Redesigning a minibinder for a putative bacterial transcriptional regulator

The starting design is a 78-residue minibinder that lays two helices against its target, a putative bacterial transcriptional regulator. Everything said here about structure and binding is computed, not measured.

Target sequence: MTCTYDEMYLSDVQKNLGFFFQLLLHNMGLSPMESQNVFLDSIIPAQIENANPDFLCGKSGYELAMLALPHKDLSKVIEEAIQEPFYPQAEYWTGFVLAFCQWKNNIPFDRILKRYSLEHILQNYPLLHEADVTKIEQIIMEKVNEN

Starting design: MLTKLEKLLSKVSVKKMVNFLAKHGPEKREKHIDPYQKKFSKNGDPSTVKEIVERMAYAENREELEALGEELLEVLQR

Computed backbone of the complex, before any changes:
């Protein structure tokens, strides 16, 4: 089983999806289901799944959000997000974890999220945010691989 | 003249590039700089962007990368 792309890109994809979902969930106030659908309905999942370097590292999470919501003016919400002091939040962690799961298992994002929703990943934050990411990945993939 | 958002996004993008290149010494960078060069050449003079990005690919430390990143930002924000 081969990871989706070279591990040298993993940290950047984790950060990109972390900032992407933090922007949608925290700064824009979208629900987890709305945010999941915005992501899955965009071109972003396929580009990451196909290891396109422009989407692995060339674009920031904020630029990914602009691509996912091309009919919405995100200028004000992105400016506010960039100017806030950064600290890890549950919404960032959720995107970070999703990126790791997809990369390690080399499966489509929609196969993961069909079985283990963005909301379920987010709900694990209070108990699992201090654990190694492989522990939450194993929990998720147990559910994804269930018959 | 760049908008406030475009200036902030340029700064975010250059910082991302610096952090990416700093993690992977010169010998591993060569084919991975193209996404950044392509992106930045849309907003700055392509030959100037190319020259700076190539110097960044062979930079020996984070301080050099950060200095070149500031040069790149100057070009992008003209």
């Amino acid at each position: 089983m081969t990871c989706t792309y070279d591990e040298m890109y993993l940290s950047d994809v984790q950060k990109n999806l972390g900032f992407f979902f933090q922007l949608l969930l925290h700064n824009m106030g979208l629900s987890p289901m709305e945010s999941q659908n915005v992501f899955l309905d965009s071109i972003i999942p396929a580009q990451i799944e196909n290891a396109n370097p422009d989407f692995l590292c060339g674009k920031s999470g904020y630029e990914l959000a602009m691509l996912a919501l091309p009919h919405k003016d995100l200028s004000k919400v992105i400016e506010e997000a960039i100017q806030e002091p950064f600290y890890p939040q549950a919404e960032y962690w959720t995107g970070f974890v999703l990126a790791f799961c997809q990369w390690k298992n080399n499966i489509p994002f929609d196969r993961i999220l069909k079985r283990y929703s963005l909301e379920h990943i987010l709900q694990n934050y209070p108990l699992l945010h201090e654990a190694d990411v492989t522990k939450i990945e194993q929990i998720i993939m147990e559910k994804v691989n269930e018959n | 003249m760049l908008t406030k958002l475009e200036k902030l996004l340029s700064k975010v993008s250059v910082k991302k590039m610096v952090n990416f290149l700093a993690k992977h010494g010169p010998e591993k960078r060569e084919k991975h700089i193209d996404p950044y060069q392509k992106k930045f050449s849309k907003n700055g003079d392509p030959s100037t962007v190319k020259e700076i990005v190539e110097r960044m690919a062979y930079a020996e430390n984070r301080e050099e990368l950060e200095a070149l990143g500031e040069e790149l930002l100057e070009v992008l924000q003209r």

On the binder's first helix, Leu5, Leu8, Leu9 and Val12 cover a target surface that includes Tyr62, Met66, Ile78 and Ile82, while Lys16 hydrogen-bonds to the target's Asn16. On the second, His32 meets the target's Met8 and Tyr9, and Lys38 and Lys39 form salt bridges with its Asp54 and Glu63. Each trial modifies the parent sequence, meaning the best design so far, and is compared with it. Replacements always refer to binder positions.

Variant L8M+H32L is predicted to enhance affinity. Methionine keeps leucine's contacts with the target's Glu79 and Ile82 and also reaches Gln83. Leu32 still rests on the target's Met8 and Tyr9, without histidine's hydrogen bond to Tyr9. Better nonpolar packing may explain the gain, though neither replacement can be credited alone. Both enter the parent sequence.

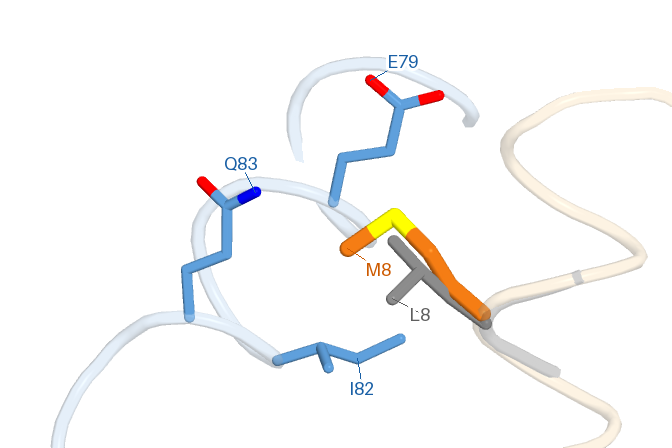
L8M beside the target's Glu79, Ile82 and Gln83, with the old side chain gray, the new one orange and target residues blue. Throughout, dashed lines are the polar contacts of just the one model drawn; the text goes by what most predictions agree on, which may be fewer bonds.

The L32H+K39Y variant is expected to bind far less tightly than the parent. His32 restores the hydrogen bond to the target's Tyr9. Tyr39 hydrogen-bonds to the target's Glu63, but loses lysine's salt bridge there and its bond to the Gly58 backbone. This trial alone cannot divide the blame.

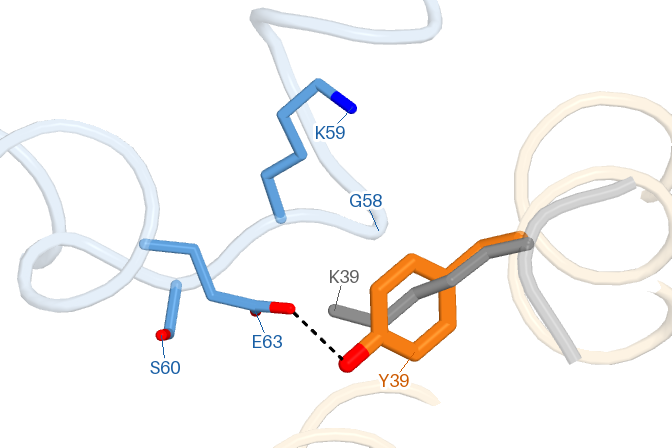
K39Y with the target's Gly58, Lys59, Ser60 and Glu63.

With L5Q+F20W, predicted affinity drops sharply, and the binder finds no reliable placement. In the parent's first helix, Leu5 lies against the target's Met66, Ser75 and Ile78, and Phe20 against its Asp12 and Cys57. Polar glutamine may suit a greasy patch poorly, or tryptophan may be too bulky.

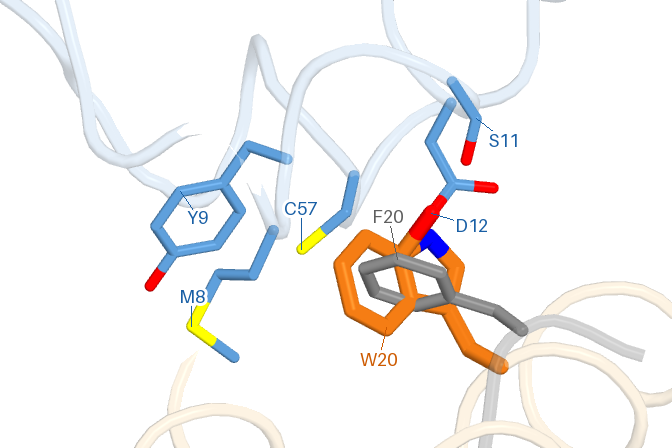
F20W with the target's Met8, Tyr9, Ser11, Asp12 and Cys57.

The prediction for K39A places it far below the parent. Alanine only grazes the target's Pro53, Asp54 and Gly58, and its methyl group can supply neither the Glu63 salt bridge nor the backbone hydrogen bond. Lysine's reach and charge appear to matter here.

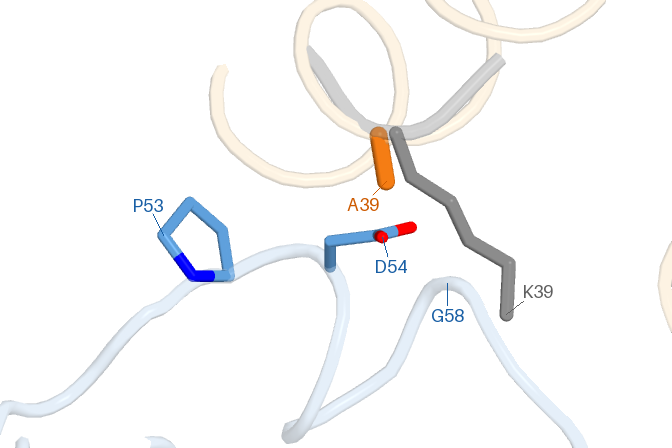
K39A near the target's Pro53, Asp54 and Gly58, with the old binder overlaid on the new pose.

K39Y on its own is predicted to lower affinity greatly. Tyrosine again contacts the target's Gly58 and hydrogen-bonds to Glu63, so this replacement causes a large loss even with Leu32 retained. Since small and large neutral residues both fare badly, the positive charge is probably what Glu63 needs.

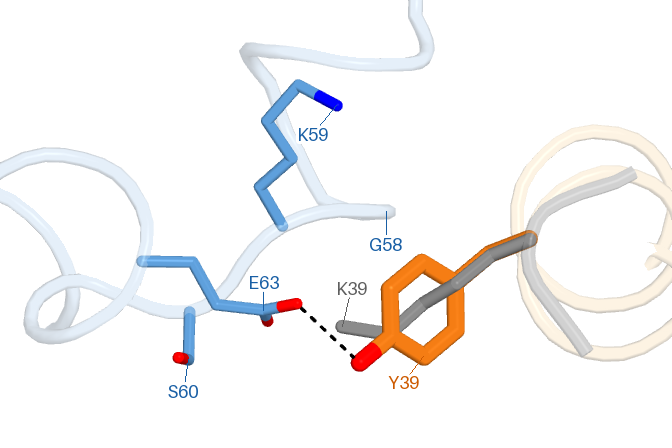
K39Y with the target's Gly58, Lys59, Ser60 and Glu63.

The L32V+Y36K variant is modelled as binding much more weakly, with no dependable bound arrangement. Valine shortens the side chain facing the target's Met8 and Tyr9. Lysine removes a second-helix aromatic ring that rests on the target's Cys57 and hydrogen-bonds to its backbone. Either change could be responsible.

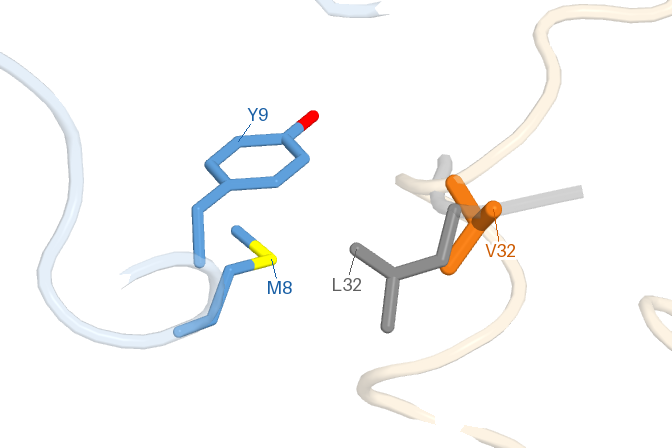
L32V near the target's Met8 and Tyr9, with the variant overlaid on the earlier design's pose.

Consider M8Y: predicted affinity falls steeply, and the complex cannot be modelled with confidence. The binder's Met8 fits against the target's Glu79, Ile82 and Gln83. A site that accepts leucine and methionine may have no room for a rigid aromatic ring.

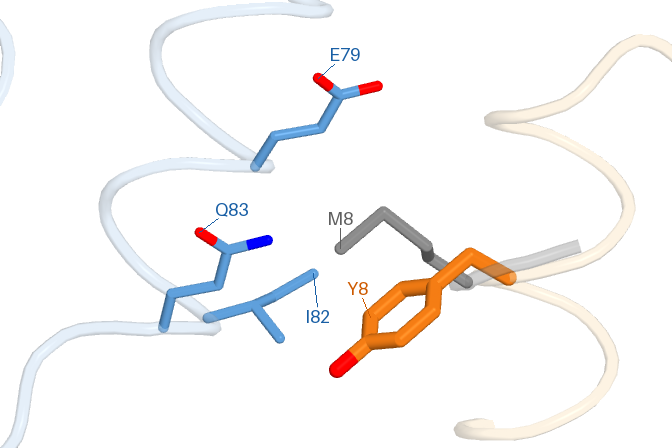
M8Y with the target's Glu79, Ile82 and Gln83.

K16H comes out level with the parent in predicted binding. Lys16 forms a salt bridge with the target's Asp12, bonds to its Cys57 backbone and touches Ser60. Histidine instead hydrogen-bonds to Asp12 and leans on the target's Lys15. A neutral polar partner apparently serves Asp12 adequately, but the parent keeps lysine.

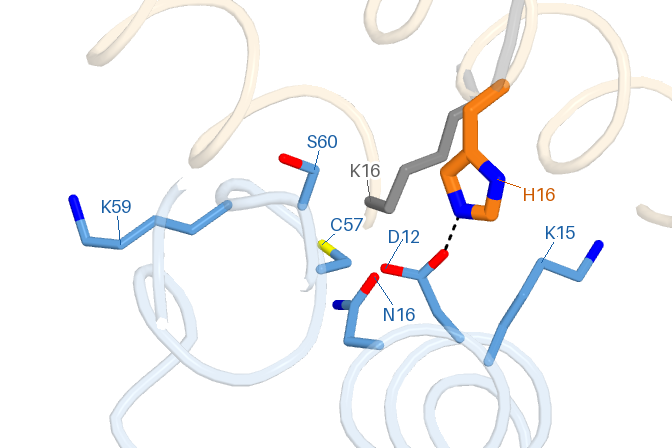
K16H with the target's Asp12, Lys15, Asn16, Cys57, Lys59 and Ser60.

Variant K4H is predicted to reduce affinity. Near the start of the first helix, Lys4 lies along the target's Glu79 and forms a salt bridge with it. Histidine, shorter and mostly uncharged, hardly reaches that glutamate, which likely explains the loss.

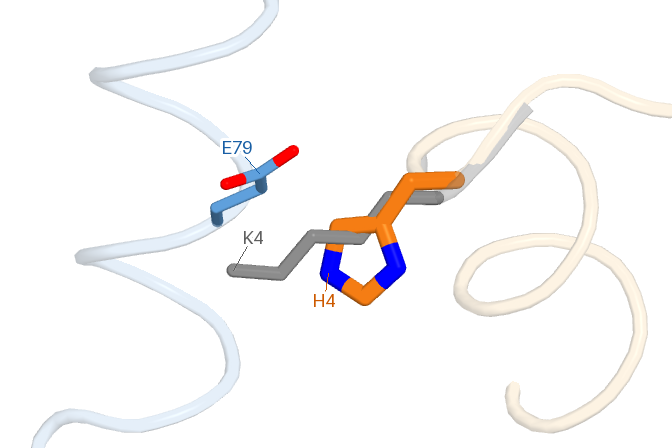
K4H with the target's Glu79.

The K38Q variant is expected to bind less tightly than the parent. Lys38 pairs with the target's Asp54, whereas glutamine makes no lasting contact with the target. A neutral amide seems a poor substitute for the charge.

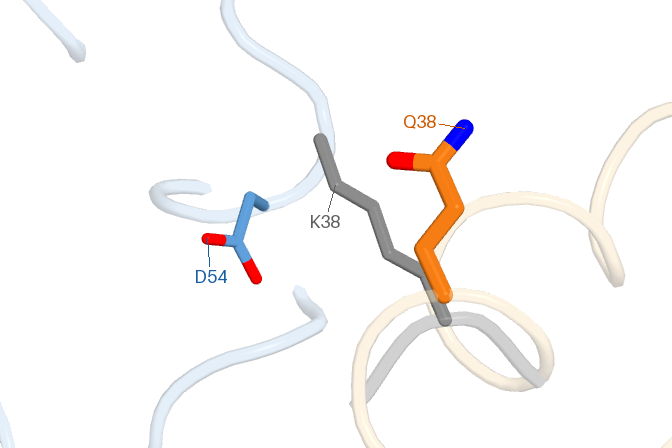
K38Q with the target's Asp54.

With S13K+K38N, computed affinity is greatly lowered. On the first helix, Ser13 only brushes the target's Glu63, and lysine gains a salt bridge there. However, Asn38 lets go of the target's Asp54, and the binder's Lys39 loses its bond to the Gly58 backbone. Two lysines may compete for one glutamate, although the replacements' effects cannot be separated.

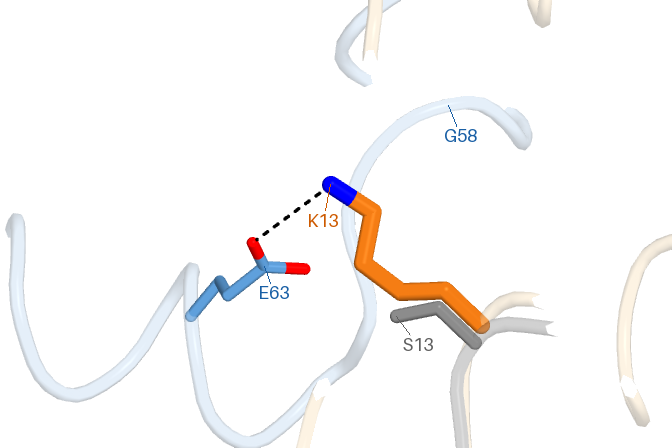
S13K with the target's Gly58 and Glu63.

The prediction for L32I puts it about even with the parent, which keeps leucine. Isoleucine covers the same target residues, Met8 and Tyr9, suggesting that a nonpolar side chain of this size fits with either branching pattern.

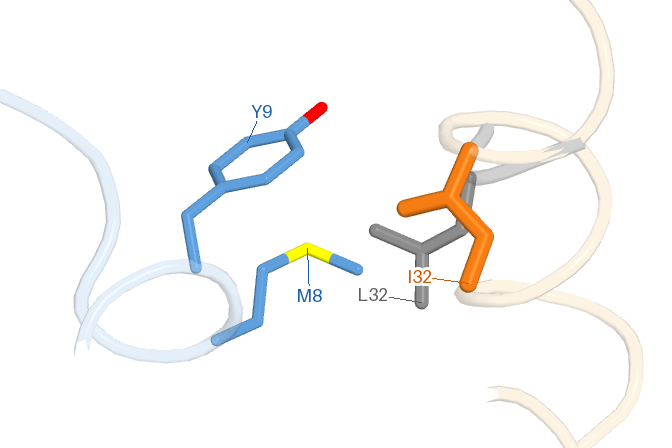
L32I with the target's Met8 and Tyr9.

Variant V12M is predicted to weaken binding. Methionine keeps valine's contact with the target's Ile82 and adds Tyr62, but the binder's Leu9 loses Tyr62 and its Lys16 loses the target's Ser60. The longer side chain may displace its neighbours on the first helix.

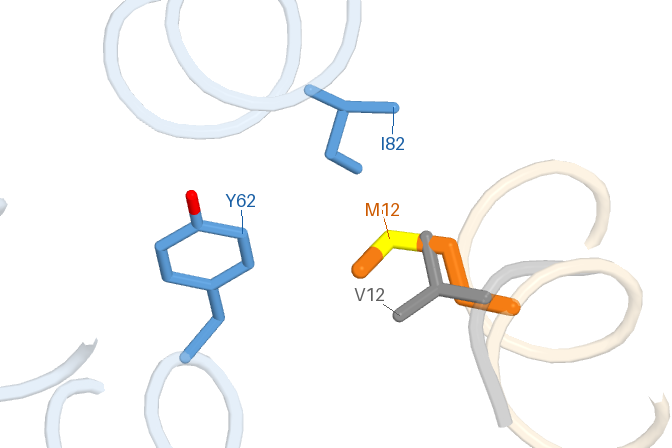
V12M with the target's Tyr62 and Ile82.

The K16R variant is expected to bind about as tightly as the parent and is not retained. Arginine preserves the salt bridge with the target's Asp12, trading contacts with Cys57 and Ser60 for packing on Lys15 and a hydrogen bond to Asn16. The position appears to accept several hydrogen-bond donors.

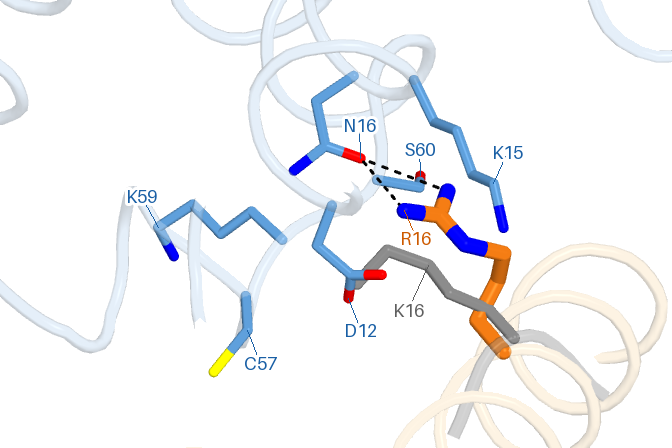
K16R with the target's Asp12, Lys15, Asn16, Cys57, Lys59 and Ser60.

Consider P35M: predicted affinity rises greatly. Proline touches the target's Pro53 and Cys57, while methionine spans Pro53, Asp54 and Gly58. Elsewhere, the binder's Leu9 gains the target's Met66, and its Ser13 and Lys16 hydrogen-bond to Glu63 and Asn16 respectively, though some contacts with the target's Cys57 and Met8 disappear. The gain may reflect methionine's reach, and perhaps a more regular second helix without proline. P35M joins the parent sequence.

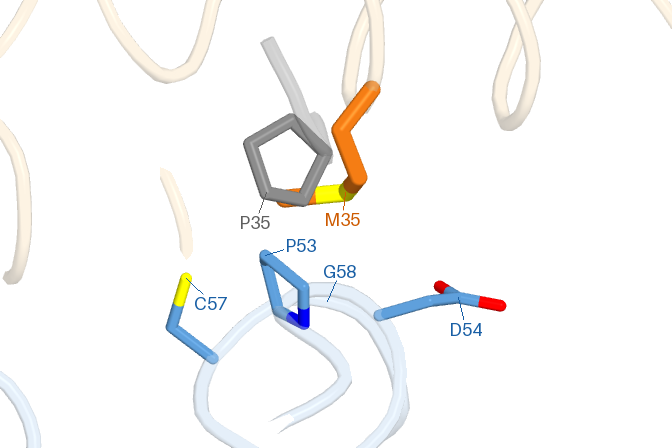
P35M with the target's Pro53, Asp54, Cys57 and Gly58.

K23R stands level with this new parent in predicted binding, so lysine stays. At the end of the first helix, both residues hydrogen-bond to the target's Ser11, pair with its Asp12 and sit near its like-charged Lys15. The unchanged contacts fit the unchanged outcome.

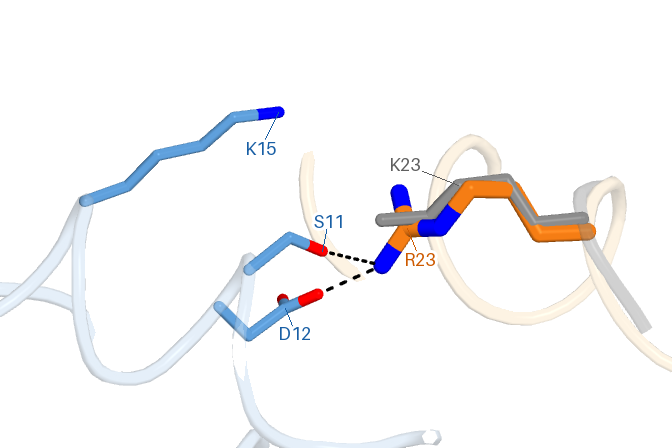
K23R with the target's Ser11, Asp12 and Lys15.

The best design overall is L8M+H32L+P35M, which has a confidently modelled interface and is predicted to bind far better than the starting design.

Final design: MLTKLEKMLSKVSVKKMVNFLAKHGPEKREKLIDMYQKKFSKNGDPSTVKEIVERMAYAENREELEALGEELLEVLQR

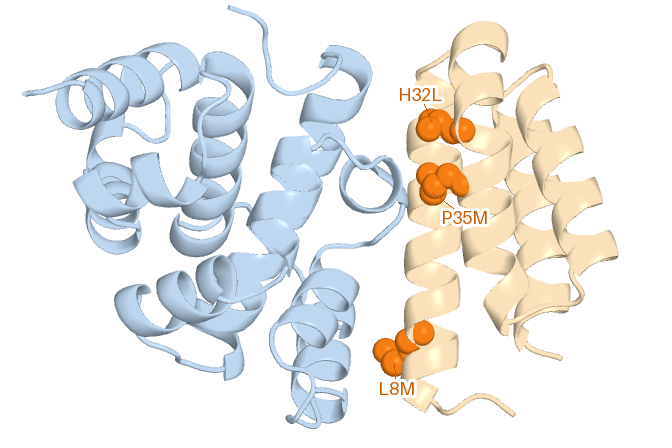
The final complex, with the target pale blue, the binder pale orange and the side chains that differ from the start as orange spheres.

For this target, the predictions favor nonpolar side chains of moderate size at binder positions 5, 8, 9 and 12, facing the target surface from Tyr62 to Gln83. Methionine suits position 8 and valine position 12, while tyrosine at 8 and methionine at 12 are disfavored. On the second helix, they favor leucine or isoleucine at 32 and methionine over proline at 35. Leu5, Phe20 and Tyr36 are prudent to keep, although each was replaced only as part of a pair.

The predictions also favor positive charge opposite the target's acidic residues, especially binder Lys39 at Glu63, and Lys4 at Glu79. Lys38 is preferred to glutamine while Pro35 is present, although its Asp54 salt bridge is not among the final design's contacts. Neutral substitutes for these lysines are best avoided. The binder has more freedom around the target's Asp12, where lysine, arginine or histidine serves at position 16, and lysine or arginine at 23.